# Nanobody design against a gammaproteobacterial glutaredoxin

The target is a glutaredoxin from Gammaproteobacteria.

Target sequence: MIQVGDLLTRPTKMKRSPQDQQQVAEACQQLALYQLPRCPFCIKVRRAMHKLNLPIEKRNVNPGSPHRDALMAGGGRVKSPCLRIEENGETRWMYESNDIIAYLQQRFG

Starting nanobody, numbered sequentially along the chain: QVQLQESGGGLVQAGGSLRLSCAASGTISNILFMGWYRQAPGKEREFVATIDWVGDTLYADSVKGRFTISRDNAKNTVYLQMNSLKPEDTAVYYCAVDIAEGADYYELIEYWGQGTQVTVSS

Predicted structure:
Amino acid sequence: MIQVGDLLTRPTKMKRSPQDQQQVAEACQQLALYQLPRCPFCIKVRRAMHKLNLPIEKRNVNPGSPHRDALMAGGGRVKSPCLRIEENGETRWMYESNDIIAYLQQRFG
Amino acid sequence: QVQLQESGGGLVQAGGSLRLSCAASGTISNILFMGWYRQAPGKEREFVATIDWVGDTLYADSVKGRFTISRDNAKNTVYLQMNSLKPEDTAVYYCAVDIAEGADYYELIEYWGQGTQVTVSS
Repeated sequence: MIQVGDLLTRPTKMKRSPQDQQQVAEACQQLALYQLPRCPFCIKVRRAMHKLNLPIEKRNVNPGSPHRDALMAGGGRVKSPCLRIEENGETRWMYESNDIIAYLQQRFG
Repeated sequence: QVQLQESGGGLVQAGGSLRLSCAASGTISNILFMGWYRQAPGKEREFVATIDWVGDTLYADSVKGRFTISRDNAKNTVYLQMNSLKPEDTAVYYCAVDIAEGADYYELIEYWGQGTQVTVSS
């Protein structure tokens, strides 16, 4: 059985200078991924986040989660994955895994 | 269309046990979560437990260690084994399922049962 720790050392992550990576990490504080861990489309987004080295918070939308309520109230649909983007005092809820991946690649790639 | 048929409620003394069942029927495709909520008189409906399609479970803190959720995917049925029951567990228990729709996402469509009464006497 493969364990998480040592196998995540494979060189798949984008590398940046420490200063650039700190700026990316600060920008990611304005992002959150509303997701389900076993959803294949969420896995696709998380793989893109890993390749781009983006420390975006993951918020699970399972039954009983307050993040499900927040997704419904803010985005209007309990639809996974969804990227919440806070920018210039406005909040956007971006659905669709391919659109999310394209956004992240354009912004951070 | 999905119909949920709950059973197993009733009257039981404190310290006792009950097992709730809920079978889903109709036009069913991807049932991702099956679970239970409850509503006591004068209170809001609260989450009790859920189980996903691979068997991972989540429980409300108030029932951990006393309640066990399980599911039979072949029968589209979820069970709630309730042990060490307390008067505070008295409520109408509702079965709920999330069915996934979509090709490049999971949109969760939630269906609810009519509820089954559980009464725990002291």

Nothing here has been measured: all structures and effects on binding are a model's predictions.

Trial 1. D104W and Y105K, neighbours in CDR3, make the binder less likely to bind, by the model. In the starting design, Asp104 only grazes the target's Phe41, Glu96 and Ser97, while Tyr105 rests against Lys79 and Glu96. The variant cannot be placed reliably on the target, so its contacts are unknown. Either the bulky tryptophan or a positive charge near Lys79 could be responsible, and the starting design remains the incumbent.

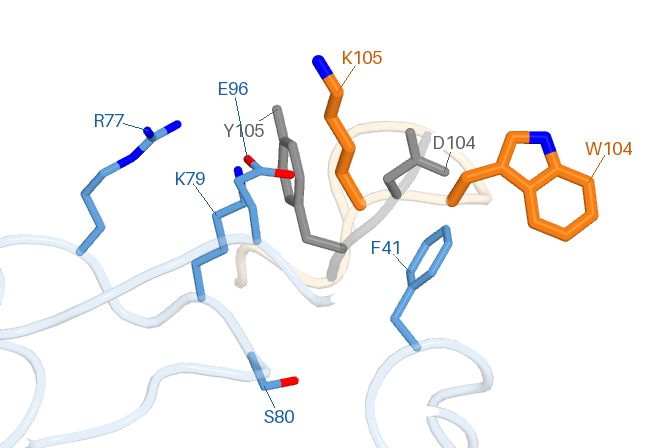
D104W and Y105K near the target's Phe41, Lys79 and Glu96, with old side chains in gray, new ones in orange and target residues in blue. Only one of the repeated predictions is pictured each time, with dashes for its possible hydrogen bonds; the discussion ignores those that don't recur across predictions.

Trial 2. With D52H in CDR2 and Y106M in CDR3, the design scores about level with the incumbent. His52 touches the target's Arg38 but lacks the salt bridge that Asp52 makes. Met106 keeps the tyrosine's contact with Cys39 and its backbone hydrogen bond to Ser80, while giving up Pro40 and Phe41. The binder's Trp53 also leaves Arg38, and Tyr105 leaves Glu96. This suggests that neither the Asp52 charge nor the ring at 106 is essential. Neither mutation is kept.

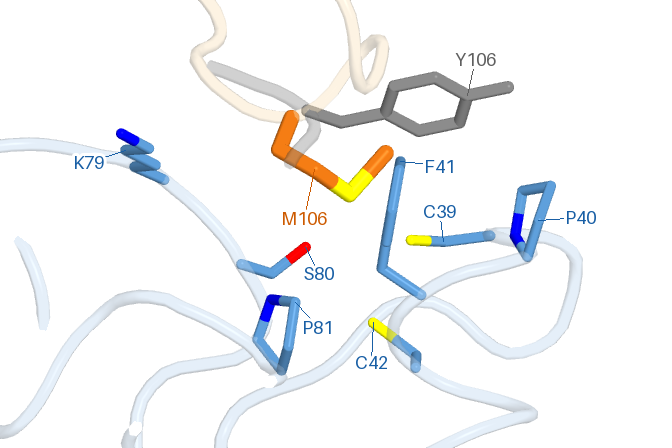
Y106M beside the target's Cys39, Pro40, Phe41 and Ser80.

Trial 3. A103M and L108Q, both in CDR3, bring a large predicted loss. Ala103 only brushes the target's Phe41, whereas Leu108 nestles against Leu36 and Val78 and forms a backbone hydrogen bond with Val78. The model finds no convincing placement for the variant. A polar amide is a plausible misfit among those hydrophobic side chains, but the methionine may also contribute. The incumbent stays.

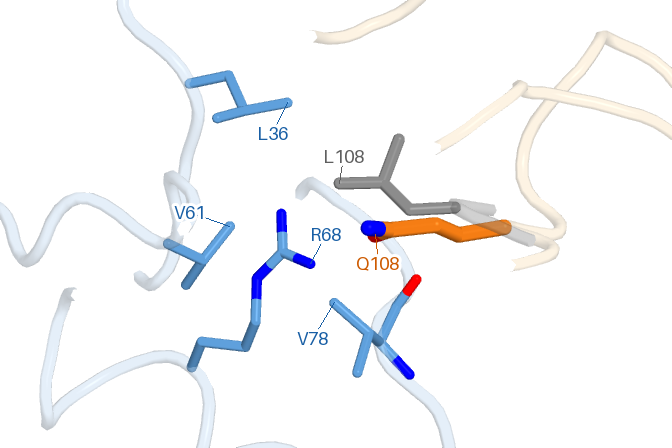
L108Q near the target's Leu36, Val61 and Val78, with the variant laid onto the earlier design's pose.

Trial 4. L58Y, in CDR2, scores above the incumbent. Leu58 hardly reaches the target's Asn62 and Pro63, but the tyrosine settles against Asn62. A flat ring can lie along an amide side chain, which may explain the advantage. Elsewhere, the binder's Trp53 picks up Cys39, and Asp52 loses its salt bridge with Arg38, another sign that this pairing is dispensable. The Tyr58 design becomes the incumbent.

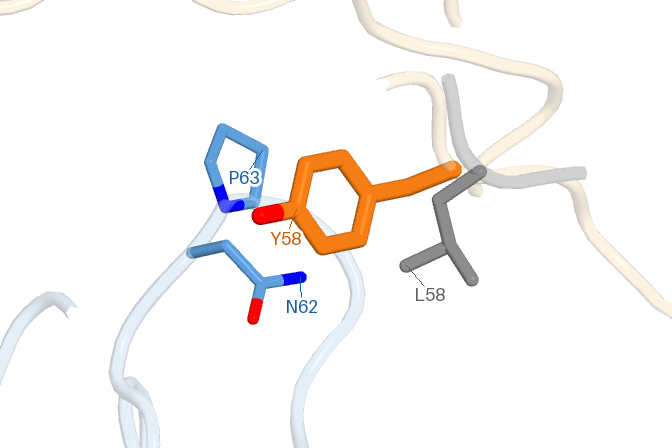
L58Y next to the target's Asn62 and Pro63.

Trial 5. The CDR3 pair L108K and E110Y leaves the binder far less likely to bind, by the model. In the incumbent, Leu108 meets the target's Val78 through both side chain and backbone, and Glu110 forms a salt bridge with Arg68. The variant has no dependable pose. It puts a charge at a hydrophobic site and removes an ion pair, and this trial cannot separate the two effects. Both mutations are dropped.

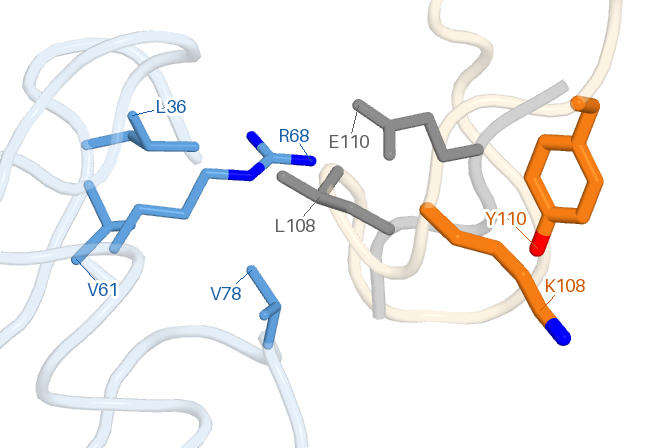
L108K and E110Y near the target's Leu36, Arg68 and Val78.

Trial 6. Y105R and Y106R together score below the incumbent. Arg105 makes no lasting contact where the tyrosine lay against the target's Lys79 and Glu96. Arg106 keeps the backbone bond to Ser80 and the contact with Phe41, and adds a salt bridge with Glu96, a further hydrogen bond to the Ser80 backbone and contact with Pro81. However, it leaves Cys39 and Pro40 and presses its charge close to Lys79. The binder's Glu107 also loses its salt bridge with Arg77, Trp53 leaves Cys39, and Asp104 sits near the like-charged Glu96. Extra positive charge probably suits this partly basic surface poorly, and the incumbent stands.

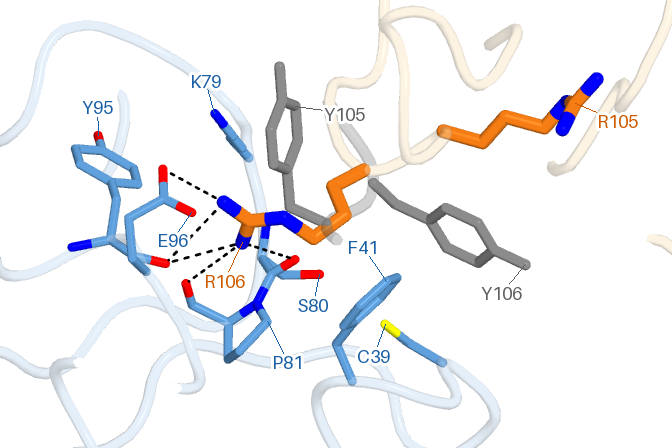
Y105R and Y106R among the target's Phe41, Lys79, Ser80 and Glu96.

Trial 7. F33V, in CDR1, is a large predicted loss. Phe33 spans the target's Leu36, Asn62 and Pro63, and with valine the model no longer settles on a binding position. Valine is also hydrophobic, so the likely problem is the loss of the ring's reach and broad face. As the only mutation here, it marks Phe33 as an important anchor, and the phenylalanine is retained.

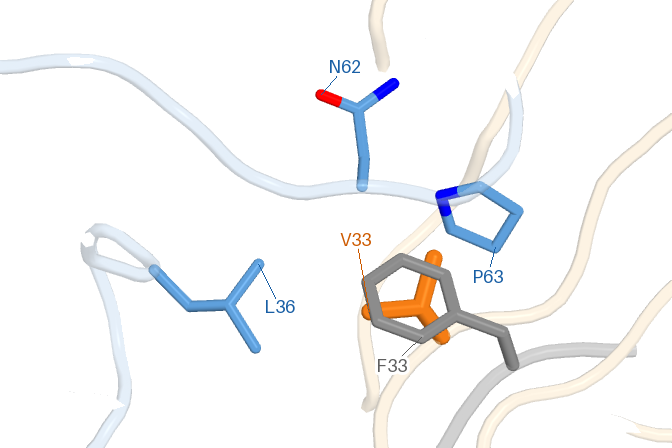
F33V facing the target's Leu36, Asn62 and Pro63.

Trial 8. D104L, in CDR3, makes binding less likely, by the model. Asp104 only skims the target's Phe41, Glu96 and Ser97, and the leucine makes a real contact with Phe41. In exchange, the binder's Tyr105 comes away from Lys79 and Glu96, and Trp53 from Cys39. The new hydrophobic contact seems to cost the neighbouring residues their fit. Asp104 stays.

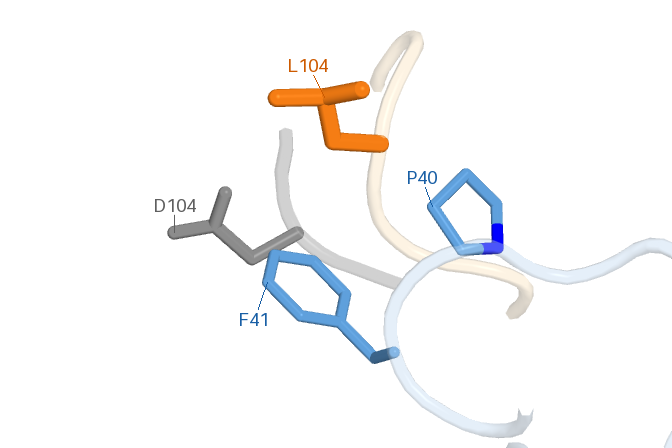
D104L near the target's Pro40 and Phe41, with the old binder laid onto the new pose.

Trial 9. Combining V54Y in CDR2 with E110Q in CDR3 gives a predicted gain. Tyr54 lies against the target's Arg38, as the valine did, and an aromatic ring can offer an arginine a broader surface and a cation–π interaction. Gln110 gives up the salt bridge with Arg68 and is left at the edge of contact, while the binder's Trp53 loses Arg38 and Cys39. The credit cannot be divided, but the Glu110 salt bridge appears unnecessary in this setting. Both mutations pass into the new incumbent.

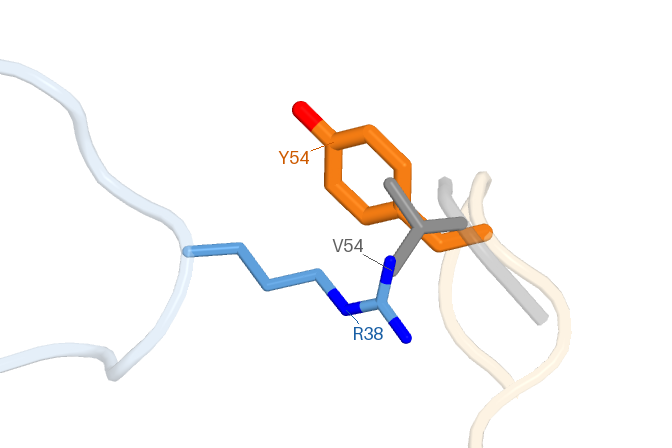
V54Y alongside the target's Arg38.

Trial 10. With I28T in CDR1 and Y105G in CDR3, the binder is more likely to bind, by the model. Position 28 has no persistent contact before or after. Gly105 gives up the tyrosine's contacts with the target's Lys79 and Glu96 and only skirts Phe41, Lys79, Ser80 and Pro81. Its neighbour Asp104 now forms a backbone hydrogen bond with Ser97 and lies against Glu96, despite their like charges. Glycine's small size and flexibility may let the loop sit closer, though an effect of Thr28 is not excluded. This variant takes over as the incumbent.

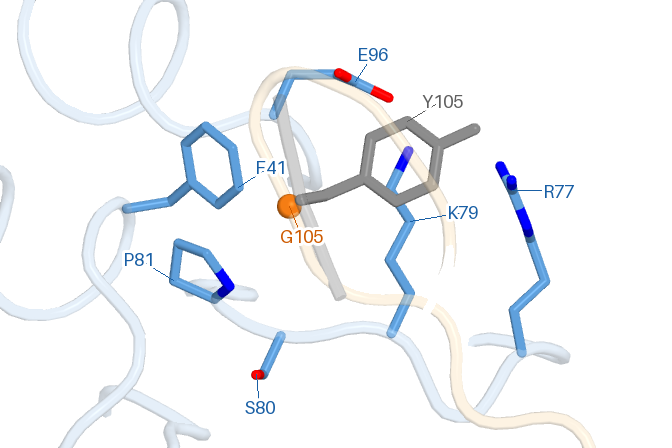
Y105G near the target's Phe41, Lys79, Ser80, Pro81 and Glu96.

Trial 11. T50S and Y58R, both in CDR2, produce a predicted loss. Ser50 still touches the target's Pro63 and Arg58 still touches Asn62. Over in CDR3, Asp104 rearranges its hydrogen bonds with Ser97 and Asn98. These contacts do not readily explain the outcome, although the missing threonine methyl or tyrosine ring could loosen the fit. Thr50 and Tyr58 remain.

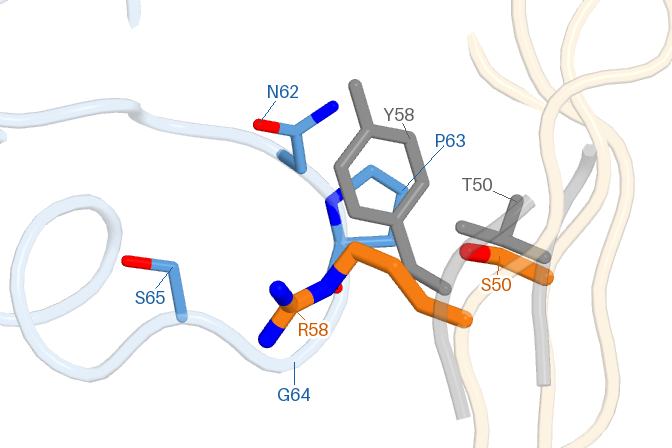
T50S and Y58R by the target's Asn62, Pro63 and Gly64.

Trial 12. A design carrying Y54V in CDR2 and D98W in CDR3 scores far below the incumbent. The restored valine still meets the target's Arg38, but Trp98 trades the aspartate's salt bridge with Arg68 for contact with Pro63. The binder's Leu108 shifts from Val78 to Leu36, Asp104 loses a hydrogen bond to Ser97, and Trp53 returns to Arg38. Since earlier incumbents tolerate Val54, the lost charge and added bulk at 98 are the likelier cause, though this is not isolated. Neither mutation is carried forward.

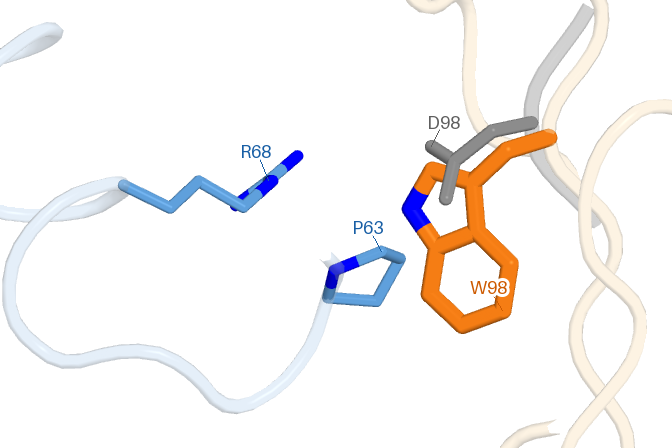
D98W near the target's Pro63 and Arg68.

Trial 13. G105I with Y106F amounts to a large predicted loss. Phe106 reproduces the tyrosine's contacts with the target's Cys39, Pro40 and Phe41, along with the backbone bond to Ser80. Ile105 finds no stable partner, and the binder's Asp104 loses its contact with Glu96 and its hydrogen bonds to Ser97. A branched side chain at 105 probably obstructs the loop shape that glycine allows, although the missing hydroxyl at 106 is not tested alone. The incumbent is unchanged.

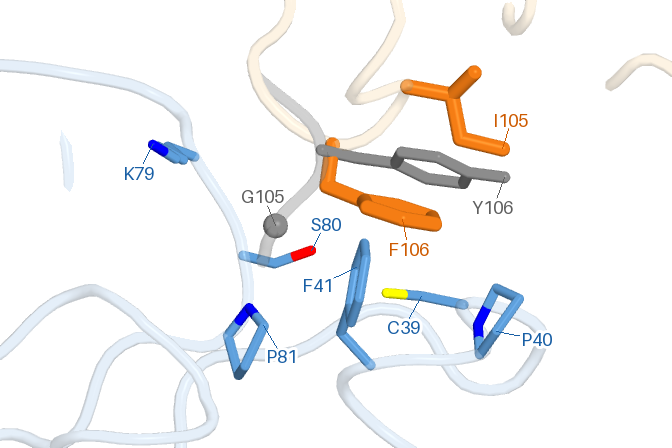
G105I and Y106F near the target's Cys39, Pro40, Phe41 and Ser80.

Trial 14. Y106V alone gives neither a clear predicted gain nor a loss. Like methionine in trial 2, valine keeps the target's Cys39 and the backbone bond to Ser80 while letting go of Pro40 and Phe41. The binder's Glu107 adds close contact with Arg77, and Asp104 loses hydrogen bonds to Ser97 and Asn98. The backbone at 106 thus seems to matter more than the ring, and the Asp104 bonds alone probably do not explain trials 10 and 13. The incumbent keeps Tyr106.

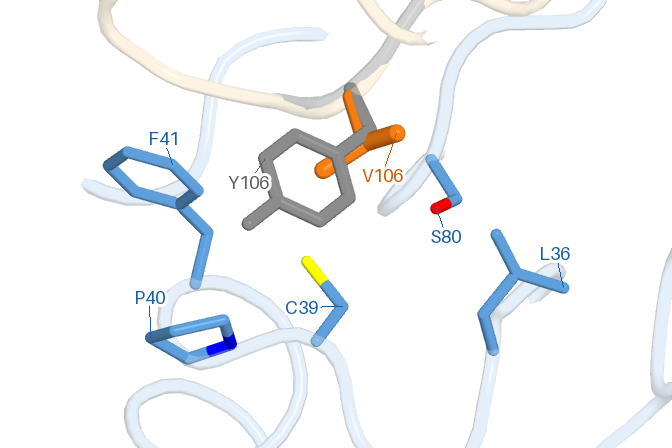
Y106V beside the target's Cys39, Pro40, Phe41 and Ser80.

Trial 15. By the model, L108N makes the design far less likely to bind. Asn108 retains both the leucine's contact with the target's Val78 and the backbone hydrogen bond, so no lost contact accounts for the drop. Asparagine is close to leucine in size but polar, and shielding its amide from water beside hydrophobic residues is probably costly. This reading also fits the glutamine and lysine of trials 3 and 5. Leu108 is kept.

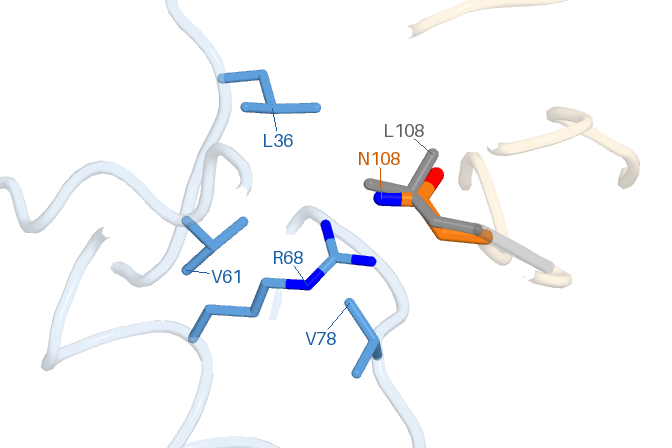
L108N near the target's Leu36, Val61 and Val78.

Trial 16. Y58V in CDR2 plus D98V in CDR3 scores below the incumbent. Val58 scarcely reaches the target's Asn62, which the tyrosine covered. Val98 loses the salt bridge with Arg68 and only grazes Pro63, while the binder's Leu108 gains contact with Leu36. Either mutation could be responsible, as the loss agrees with both trial 4 and trial 12. Both are discarded.

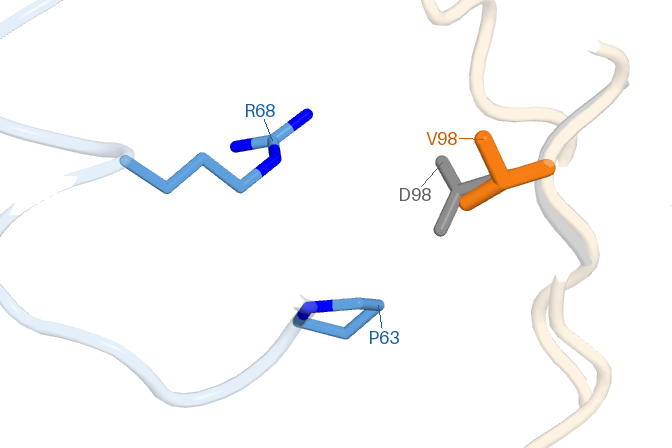
D98V near the target's Pro63 and Arg68.

The best design overall comes from trial 10 and carries I28T, V54Y, L58Y, Y105G and E110Q. It scores far above the starting design, and the model is confident of its interface.

Final sequence: QVQLQESGGGLVQAGGSLRLSCAASGTTSNILFMGWYRQAPGKEREFVATIDWYGDTYYADSVKGRFTISRDNAKNTVYLQMNSLKPEDTAVYYCAVDIAEGADGYELIQYWGQGTQVTVSS

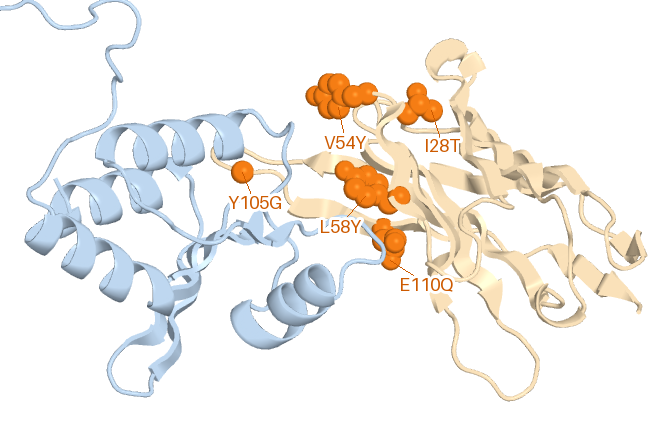
The whole final complex, with the target in pale blue, the binder in pale orange and side chains that differ from the start as orange spheres.

The predictions favor a binder with two hydrophobic anchors: the ring of Phe33 across the target's Leu36, Asn62 and Pro63, and Leu108 against Val78. Single mutations support both, as they do the preference for tyrosine over leucine at 58, against Asn62. The binder's Phe47 and Thr50 complete the cover over Pro63.

The target's arginines are met by acidic or aromatic partners: Asp98 at Arg68, Glu107 at Arg77, and Asp56 and Tyr54 at Arg38. None of these is tested alone, and the salt bridges from the binder's positions 52 and 110 appear dispensable.

CDR3 also binds through its backbone, with position 104 bonding to the target's Ser97, 106 to Ser80 and 108 to Val78. The favored loop has aspartate at 104, glycine at 105 and an uncharged residue touching Cys39 at 106, where tyrosine and valine score alike.

The predictions argue against shrinking the binder's Phe33, placing a polar or charged residue at 108, or using a large hydrophobic one at 104. On the weaker evidence of paired mutations, they also disfavor removing the acid at 98, isoleucine at 105, and positive charges at 105 and 106 near the target's Lys79.